# Replacements in a helical minibinder against a SnoaL-like domain

The starting design was an 82-residue helical minibinder that lay with its first helix across the target, a SnoaL-like domain-containing protein from Actinomycetes. All structures and effects on binding described here were computed, so they are plausible estimates rather than measurements.

Target sequence: MTETTTRSETPAGHRLGQYVRFWNAPTEQEQLELAAAAFADGVEYRAEIGILSGTQALMDFRNQFVAHLGGAALRLRERPRVHHDRARLRWQILTEDGDGAPFATGTDVLHLDEDGRITSVTAFLDQAPEGFEPAAHH

Starting binder sequence: EERRREEEEERRRRLLRRRRLAFYRILADFLAIIAGQSGGDPEVERRVRELRSILENGPPDEVFDEIERIFRRIIERAERRR

Predicted starting complex, target first:
Amino acid sequence: MTETTTRSETPAGHRLGQYVRFWNAPTEQEQLELAAAAFADGVEYRAEIGILSGTQALMDFRNQFVAHLGGAALRLRERPRVHHDRARLRWQILTEDGDGAPFATGTDVLHLDEDGRITSVTAFLDQAPEGFEPAAHH
Amino acid sequence: EERRREEEEERRRRLLRRRRLAFYRILADFLAIIAGQSGGDPEVERRVRELRSILENGPPDEVFDEIERIFRRIIERAERRR
């Protein structure tokens, strides 16, 4: 055992790792295992344009998202902030053809239940892809 | 020199076009999942299908304004339904 394994033993730290790995998982089997472990039943993904409900919807979205980009990785831009049953992650989406320039960046705020499972994600798009600006009414 | 500059500008233009198109496709898929879950407003479902059809064929640049108009109508309708 090394010192690095003790960080992953905190309930929030472990759950955040599962969340990031869910977005990056290469196989359906891994996605299913990570989703079952990380998300509460009926989890909500609350983006600015709408709300997805349930782990299957998140899996569907995740897979379609990666397919449209021809592969993508979600990477945290900074260390997550956690207090009580809330976590804040600041992320970037990277693609091979971007040469290190992110496709988009954003901020997720996670709500956790008593068992440490994610009950909702509130997602903010911090920087849209270049050339796109959402309408101000949103 | 001049050739390199032209090639770099063209490469960047292609990257930006691909990223805009990918972003619209991602948003359309997101809305399609929402529409399927709603049990659903059939107007939202129809607009989402229309948008996906346009995007699947690789639209020329001049249709991006129409795509944004379609997205705006979908978002406005969803906001009124609460």

The binder's Phe23, Ile26, Phe30 and Ile33 formed a nonpolar stripe along that helix, facing target residues that included Ile49, Leu52, Phe61, Phe65, Phe103 and Phe132. Nearer the start of the helix, Arg12 and Arg18 made salt bridges with the target's Glu130 and Asp97. From the binder's third helix, Ile75 reached the target's Ile49 and His138.

Each variant was made by replacing binder residues in the running best, initially the starting design, and was compared with it.

## Leu15 to Met and Leu27 to Phe

Replacing Leu15 with Met and Leu27 with Phe was expected to make little difference to binding. Met15 gave up the leucine's contact with the target's Asp97, while Phe27 rested on the target's Ile49 as Leu27 had. Both first-helix positions stayed hydrophobic, and the larger ring found no new partner. Neither replacement was kept.

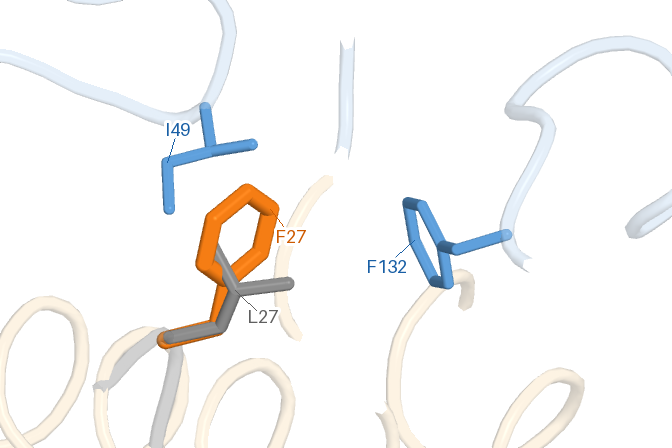
Leu27 to Phe beside target Ile49 and Phe132, with the old side chain in gray, the new one in orange and the target's residues in blue. Only one of the repeated predictions is pictured each time, with dashes for its possible hydrogen bonds; the text counts only contacts that most of the models share.

## Ala22 to Thr and Asp29 to Ser

Ala22 to Thr with Asp29 to Ser left predicted binding about where it was. Ala22 had only grazed the target's His68 and Leu69, whereas the larger threonine settled against both and against Phe103. Ser29 retained the aspartate's hydrogen bond to target His68 and added one to Gln64. Meanwhile, the binder's Ile26 lost touch with Phe103, which may have offset the gains. The starting design remained the running best.

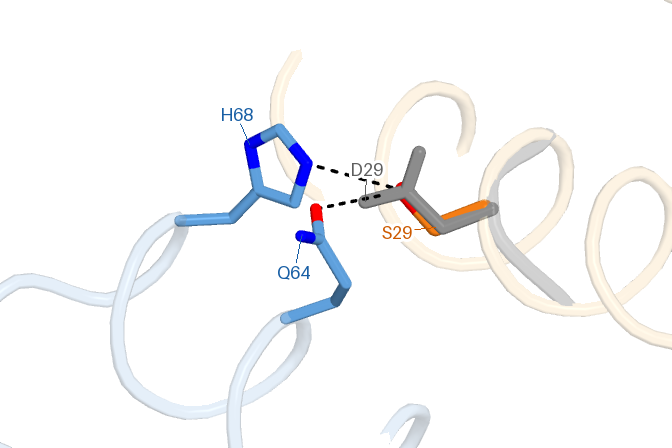
Asp29 to Ser, with the target's Gln64 and His68.

## Arg20 to Pro, Phe23 to Leu, Ile26 to Glu and Leu31 to Thr

Together, Arg20 to Pro, Phe23 to Leu, Ile26 to Glu and Leu31 to Thr were expected to hurt binding badly. The variant could not be placed reliably on the target, so its contacts were unknown. Previously, Arg20 had touched target Gly131 and Leu31 had touched Ile49. Phe23 had nestled among the target's Phe103, Leu125, Pro129 and Phe132, and Ile26 among Phe61, Phe65, His68, Leu69 and Phe103.

A helix-breaking proline, a charge in an oily pocket and the loss of an aromatic ring were all plausible causes, but their effects could not be separated. The variant was discarded.

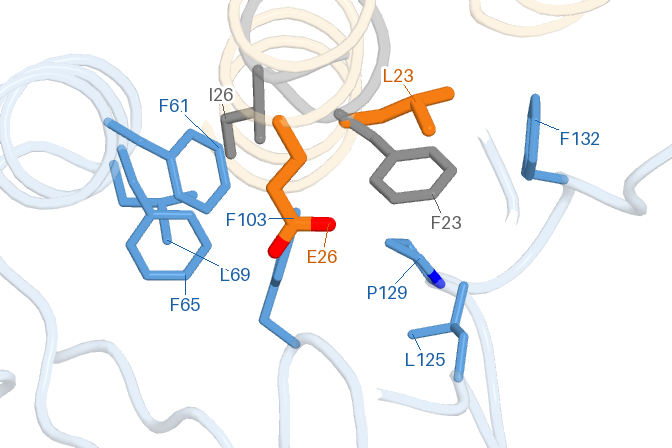
Ile26 to Glu and Phe23 to Leu, laid onto the earlier design's pose, with target Phe61, Phe65, Leu69, Phe103, Leu125, Pro129 and Phe132.

## Arg11 to Asn and Leu31 to Lys

A large loss of binding was predicted for Arg11 to Asn with Leu31 to Lys, again with no dependable placement. Arg11 had made no lasting contact with the target, while Leu31 had leaned on its Ile49. A lysine's charge might sit poorly beside that nonpolar side chain, though asparagine, a weak helix former, could also have contributed. Both replacements were dropped.

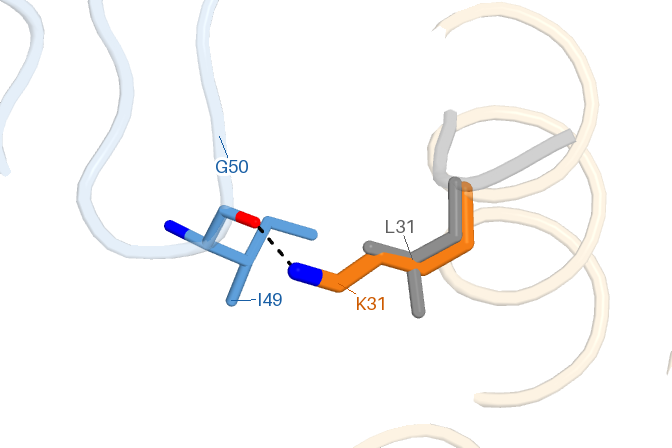
Leu31 to Lys, near the target's Ile49 and Gly50.

## Arg12 to Lys and Ile26 to Met

Arg12 to Lys and Ile26 to Met were expected neither to help nor to hurt appreciably. Lys12 did not maintain the salt bridge to target Glu130. Met26 stayed against the target's Phe65 and Phe103 but left Phe61, His68 and Leu69. A flexible nonpolar side chain apparently served adequately in this pocket, even with a less complete fit. The running best was unchanged.

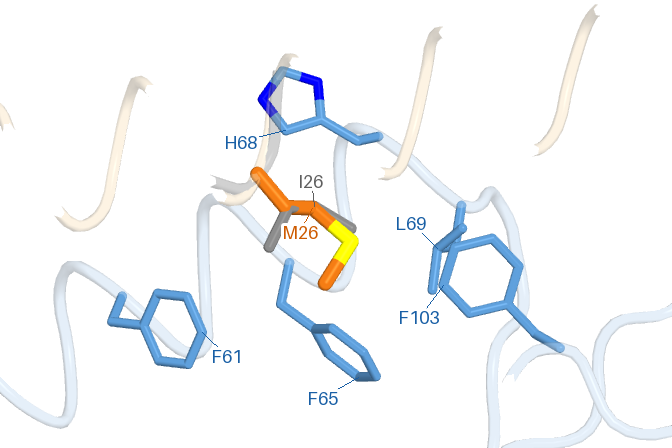
Ile26 to Met among the target's Phe61, Phe65, His68, Leu69 and Phe103.

## Arg25 to Asn and Asp29 to Pro

The pairing of Arg25 to Asn with Asp29 to Pro was expected to hurt severely. Asn25 still lay against target His68 and Pro29 against Gln64, but the hydrogen bond from position 29 to His68 disappeared. That small change hardly explained so large a loss. Proline lacks the backbone hydrogen that a helix needs, so it may have strained the middle of the main binding helix. The pair was rejected.

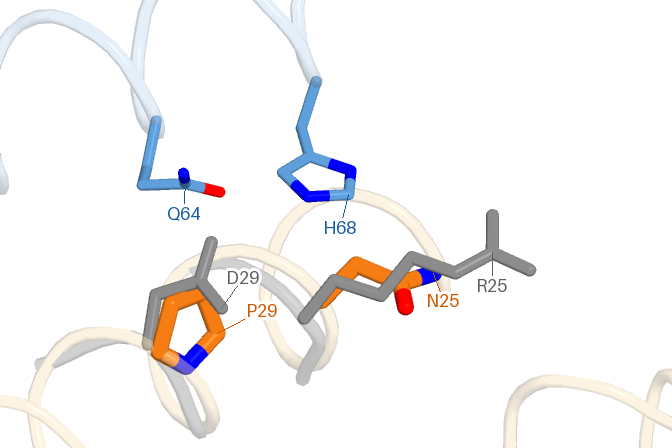
Asp29 to Pro and Arg25 to Asn, with target Gln64 and His68.

## Phe30 to Leu and Gln37 to Val

With Phe30 to Leu and Gln37 to Val, predicted binding was essentially unchanged. Leu30 held on to the target's Ile49, Leu52 and Phe61 but no longer reached Tyr45, Ala47 or Gly50. Val37, in the loop after the first helix, lost the glutamine's hydrogen bond to the backbone of target Ser53, and the binder's Ile34 slipped off Ile51. The remaining nonpolar contacts perhaps sufficed, but the variant was not adopted.

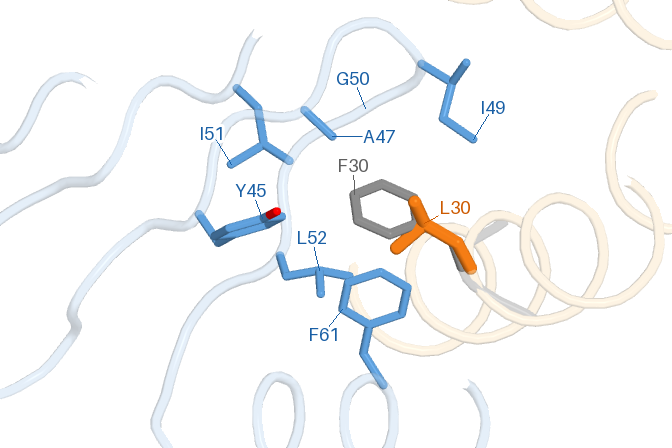
Phe30 to Leu, with the target's Tyr45, Ala47, Ile49, Gly50, Ile51, Leu52 and Phe61.

## Asp29 to Arg

Asp29 to Arg had no clear effect on expected binding and was not retained. The arginine lay against target Gln64 without hydrogen bonding to His68. Elsewhere, the binder's Ile26 traded Phe103 for Gln64, Leu27 left Ile49, and Arg72 met the target's Ala135. Position 29 seemed to tolerate either charge, which suggested that the lost hydrogen bond had not been the proline variant's main problem.

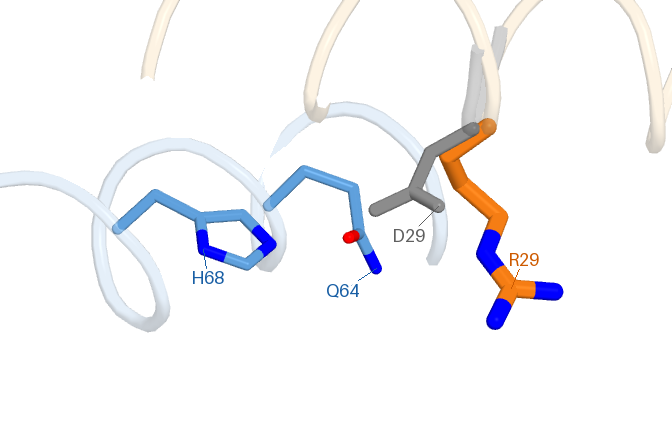
Asp29 to Arg beside target Gln64 and His68.

## Arg72 to Trp

Arg72 to Trp was expected to help. From the binder's third helix, the arginine had only brushed His137 near the end of the target chain, whereas the tryptophan packed against it. The broad indole ring probably offered the histidine a better surface than a flexible, charged side chain. This variant became the running best.

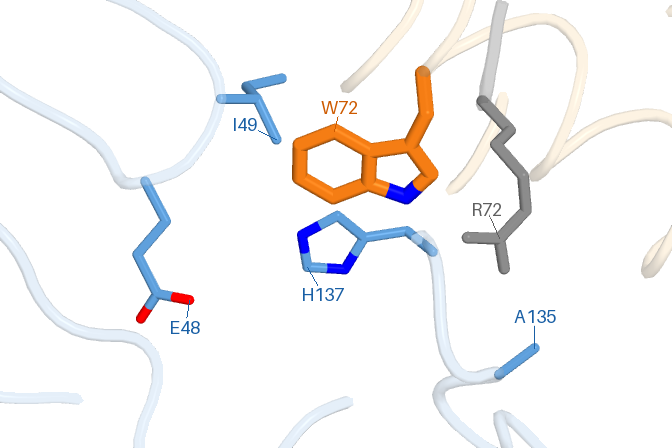
Arg72 to Trp, with the target's Glu48, Ile49, Ala135 and His137.

## Arg12 to Glu and Leu16 to Ala

Little change in binding was predicted for Arg12 to Glu with Leu16 to Ala. Reversing the charge removed the salt bridge to target Glu130, and the short alanine scarcely reached that residue, on which Leu16 had rested. This end of the first helix appeared to contribute little, consistent with the earlier Lys12 variant. Neither replacement was carried forward.

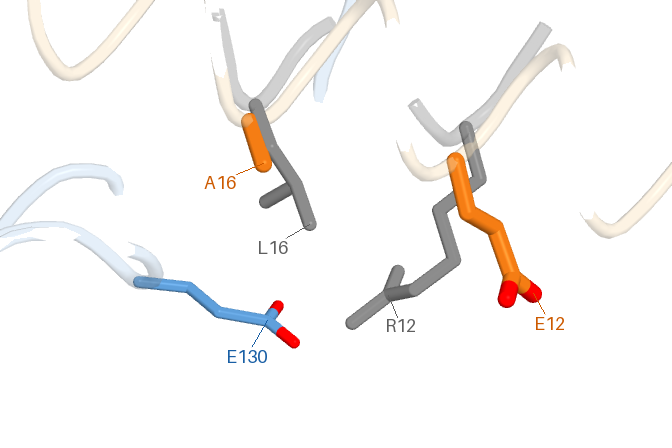
Leu16 to Ala and Arg12 to Glu, near the target's Glu130.

## Glu68 to Ile and Trp72 to Met

Glu68 to Ile and Trp72 to Met came out roughly level with the running best in predicted binding. The binder's Glu68 had touched target Ala135 and Trp72 had touched His137, but neither new side chain held a steady contact. The contacts did not explain why this cost so little, and they cast doubt on His137 packing as the whole reason for the tryptophan's benefit. Glu68 and Trp72 stayed.

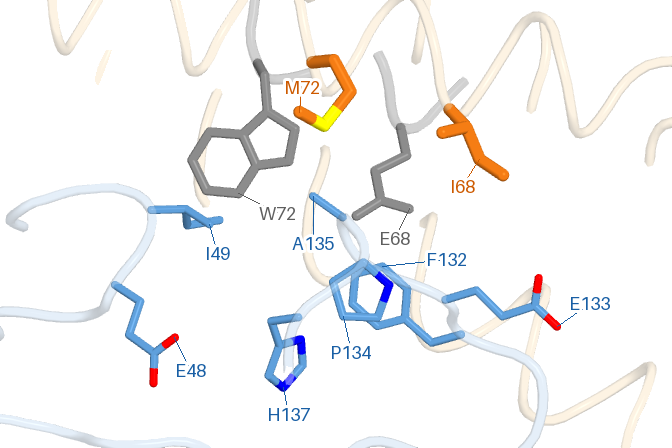
Trp72 to Met and Glu68 to Ile, with target Glu48, Ile49, Phe132, Glu133, Pro134, Ala135 and His137.

## Arg18 to Glu

Arg18 to Glu was expected to be about neutral, although it broke the salt bridge to target Asp97. The binder's Arg19 also lost a hydrogen bond to the backbone of Ala101 and Trp72 left His137, while Arg20 gained contact with Gly131. Ion pairs at an interface's edge compete with water, which may be why this one seemed dispensable. Arg18 was retained.

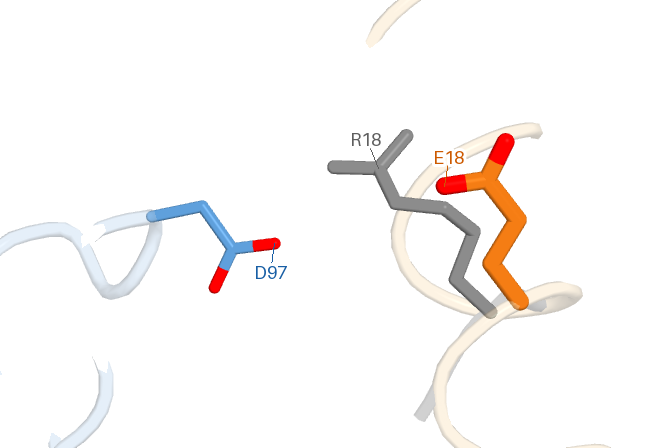
Arg18 to Glu beside the target's Asp97.

## Asp29 to Ser and Ile75 to Val

Combining Asp29 to Ser with Ile75 to Val was expected to help, and both entered the running best. Ser29 hydrogen bonded to the target's Gln64 as well as His68, a good fit for a small hydroxyl between polar neighbors. The shorter Val75 kept the contact with target Ile49, though Trp72 moved off His137. Since Ser29 had brought no net gain alongside Thr22 earlier, it could not be given the credit alone.

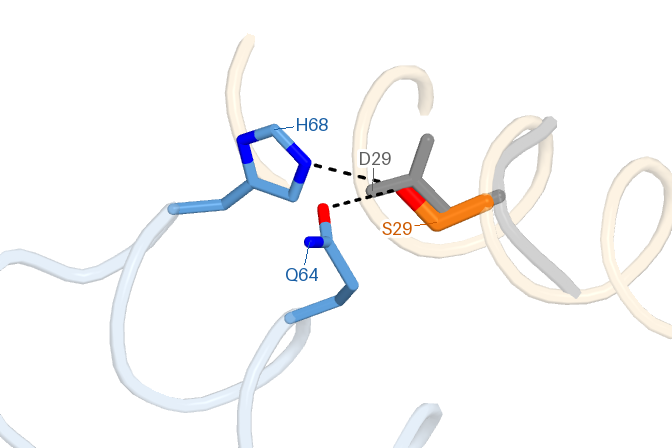
Asp29 to Ser, with target Gln64 and His68.

## Phe23 to Arg and Phe71 to Ser

Phe23 to Arg with Phe71 to Ser was expected to hurt. Arg23 still touched the target's Pro129 and Phe132 and hydrogen bonded to the latter's backbone, but it abandoned Phe103 and Leu125. On the third helix, Ser71 lost the phenylalanine's contact with target Ile49. The binder's Tyr24 and Leu27 also came away from Phe132, and Arg12 from Glu130. A new hydrogen bond apparently could not repay the lost hydrophobic packing, and both phenylalanines were kept.

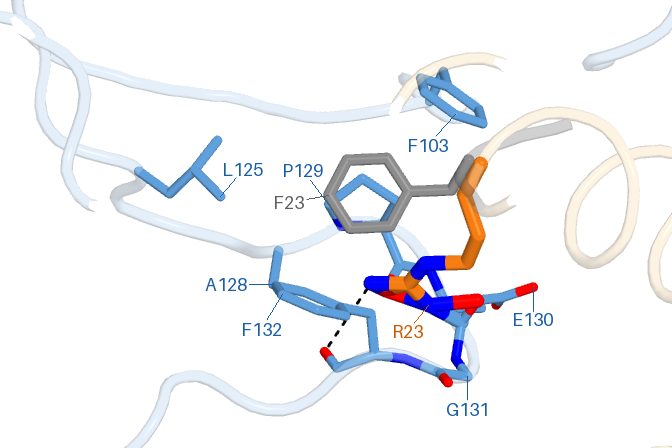
Phe23 to Arg, with the target's Phe103, Leu125, Ala128, Pro129, Glu130, Gly131 and Phe132.

## Ala22 to Thr, Arg25 to Lys, Ile34 to Val and Arg52 to Gln

Predicted binding improved with Ala22 to Thr, Arg25 to Lys, Ile34 to Val and Arg52 to Gln, and all were carried forward. Thr22 packed against the target's His68 and Phe103, and Lys25 preserved the arginine's contact with His68. Val34 kept target Gly50 and Leu52 but released Ile51. On the second helix, Gln52 gave up a marginal contact with target Gln64.

The binder's Gln37 gained a hydrogen bond to the backbone of Ile51 and a contact with Leu52, perhaps because the smaller valine left room. Trp72 returned to His137, while Leu15 left Asp97 and Arg19 lost its bonds to the backbone of Ala101 and Pro102. No single replacement could be credited.

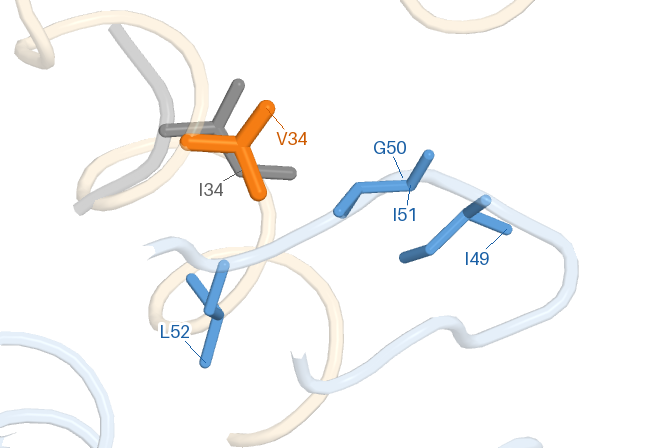
Ile34 to Val along the target's Ile49, Gly50, Ile51 and Leu52.

## Arg20 to Tyr, Ser29 to Met, Glu56 to Tyr and Trp72 to Gln

Arg20 to Tyr, Ser29 to Met, Glu56 to Tyr and Trp72 to Gln were together expected to hurt. Position 20 switched from target Gly131 to Phe132, and Tyr56 on the second helix hydrogen bonded to His68, which the glutamate had hardly reached. The binder's Arg19 and Leu31 also regained contacts, with target Pro102 and Ile49 respectively.

However, Met29 could not make the serine's hydrogen bonds, and Gln72 lost the tryptophan's packing against the target's Ile49, Phe132 and His137. These losses plausibly outweighed the gains, although earlier variants had tolerated lost contacts at both positions. The variant was set aside.

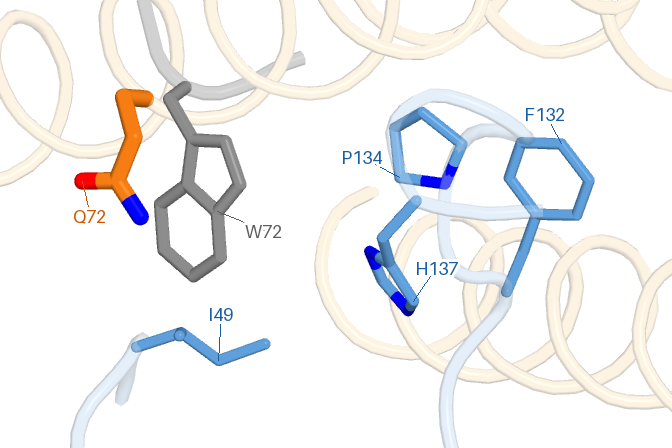
Trp72 to Gln, with target Ile49, Phe132, Pro134 and His137.

## The final design and what the target favored

The best design overall carried Ala22 to Thr, Arg25 to Lys, Asp29 to Ser, Ile34 to Val, Arg52 to Gln, Arg72 to Trp and Ile75 to Val. It was expected to bind far better than the starting design, and its interface was predicted with confidence.

Final binder sequence: EERRREEEEERRRRLLRRRRLTFYKILASFLAIVAGQSGGDPEVERRVRELQSILENGPPDEVFDEIERIFWRIVERAERRR

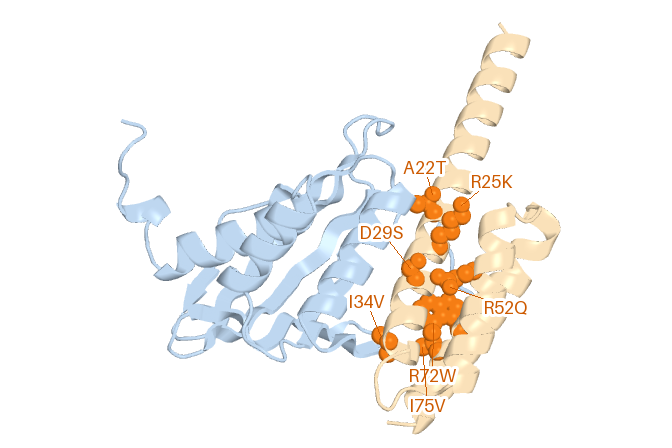
The whole final complex, with the target in pale blue, the binder in pale orange and the side chains that differ from the start as orange spheres.

The predictions favored an unbroken first helix with a hydrophobic face. Binder Phe23 filled the patch around target Phe103 and Phe132, Ile26 faced Phe61 and Phe65, and Phe30, Ile33 and Val34 covered the area around Leu52. Nonpolar alternatives were tolerated at positions 26, 27 and 30. On the third helix, tryptophan at 72 was the only replacement predicted to help on its own, and it ended up against target Ile49, Phe132 and His137, with Val75 also on Ile49.

At the rim, the favored design placed Thr22 and Ser29 by the target's His68 and used Gln37 to bond to exposed strand backbone. Salt bridges to target Asp97 and Glu130 appeared optional. The predictions argued against proline within the binding helix and against charged or polar side chains at binder positions 23, 26, 31 and 71, although each of those warnings came from variants with more than one replacement.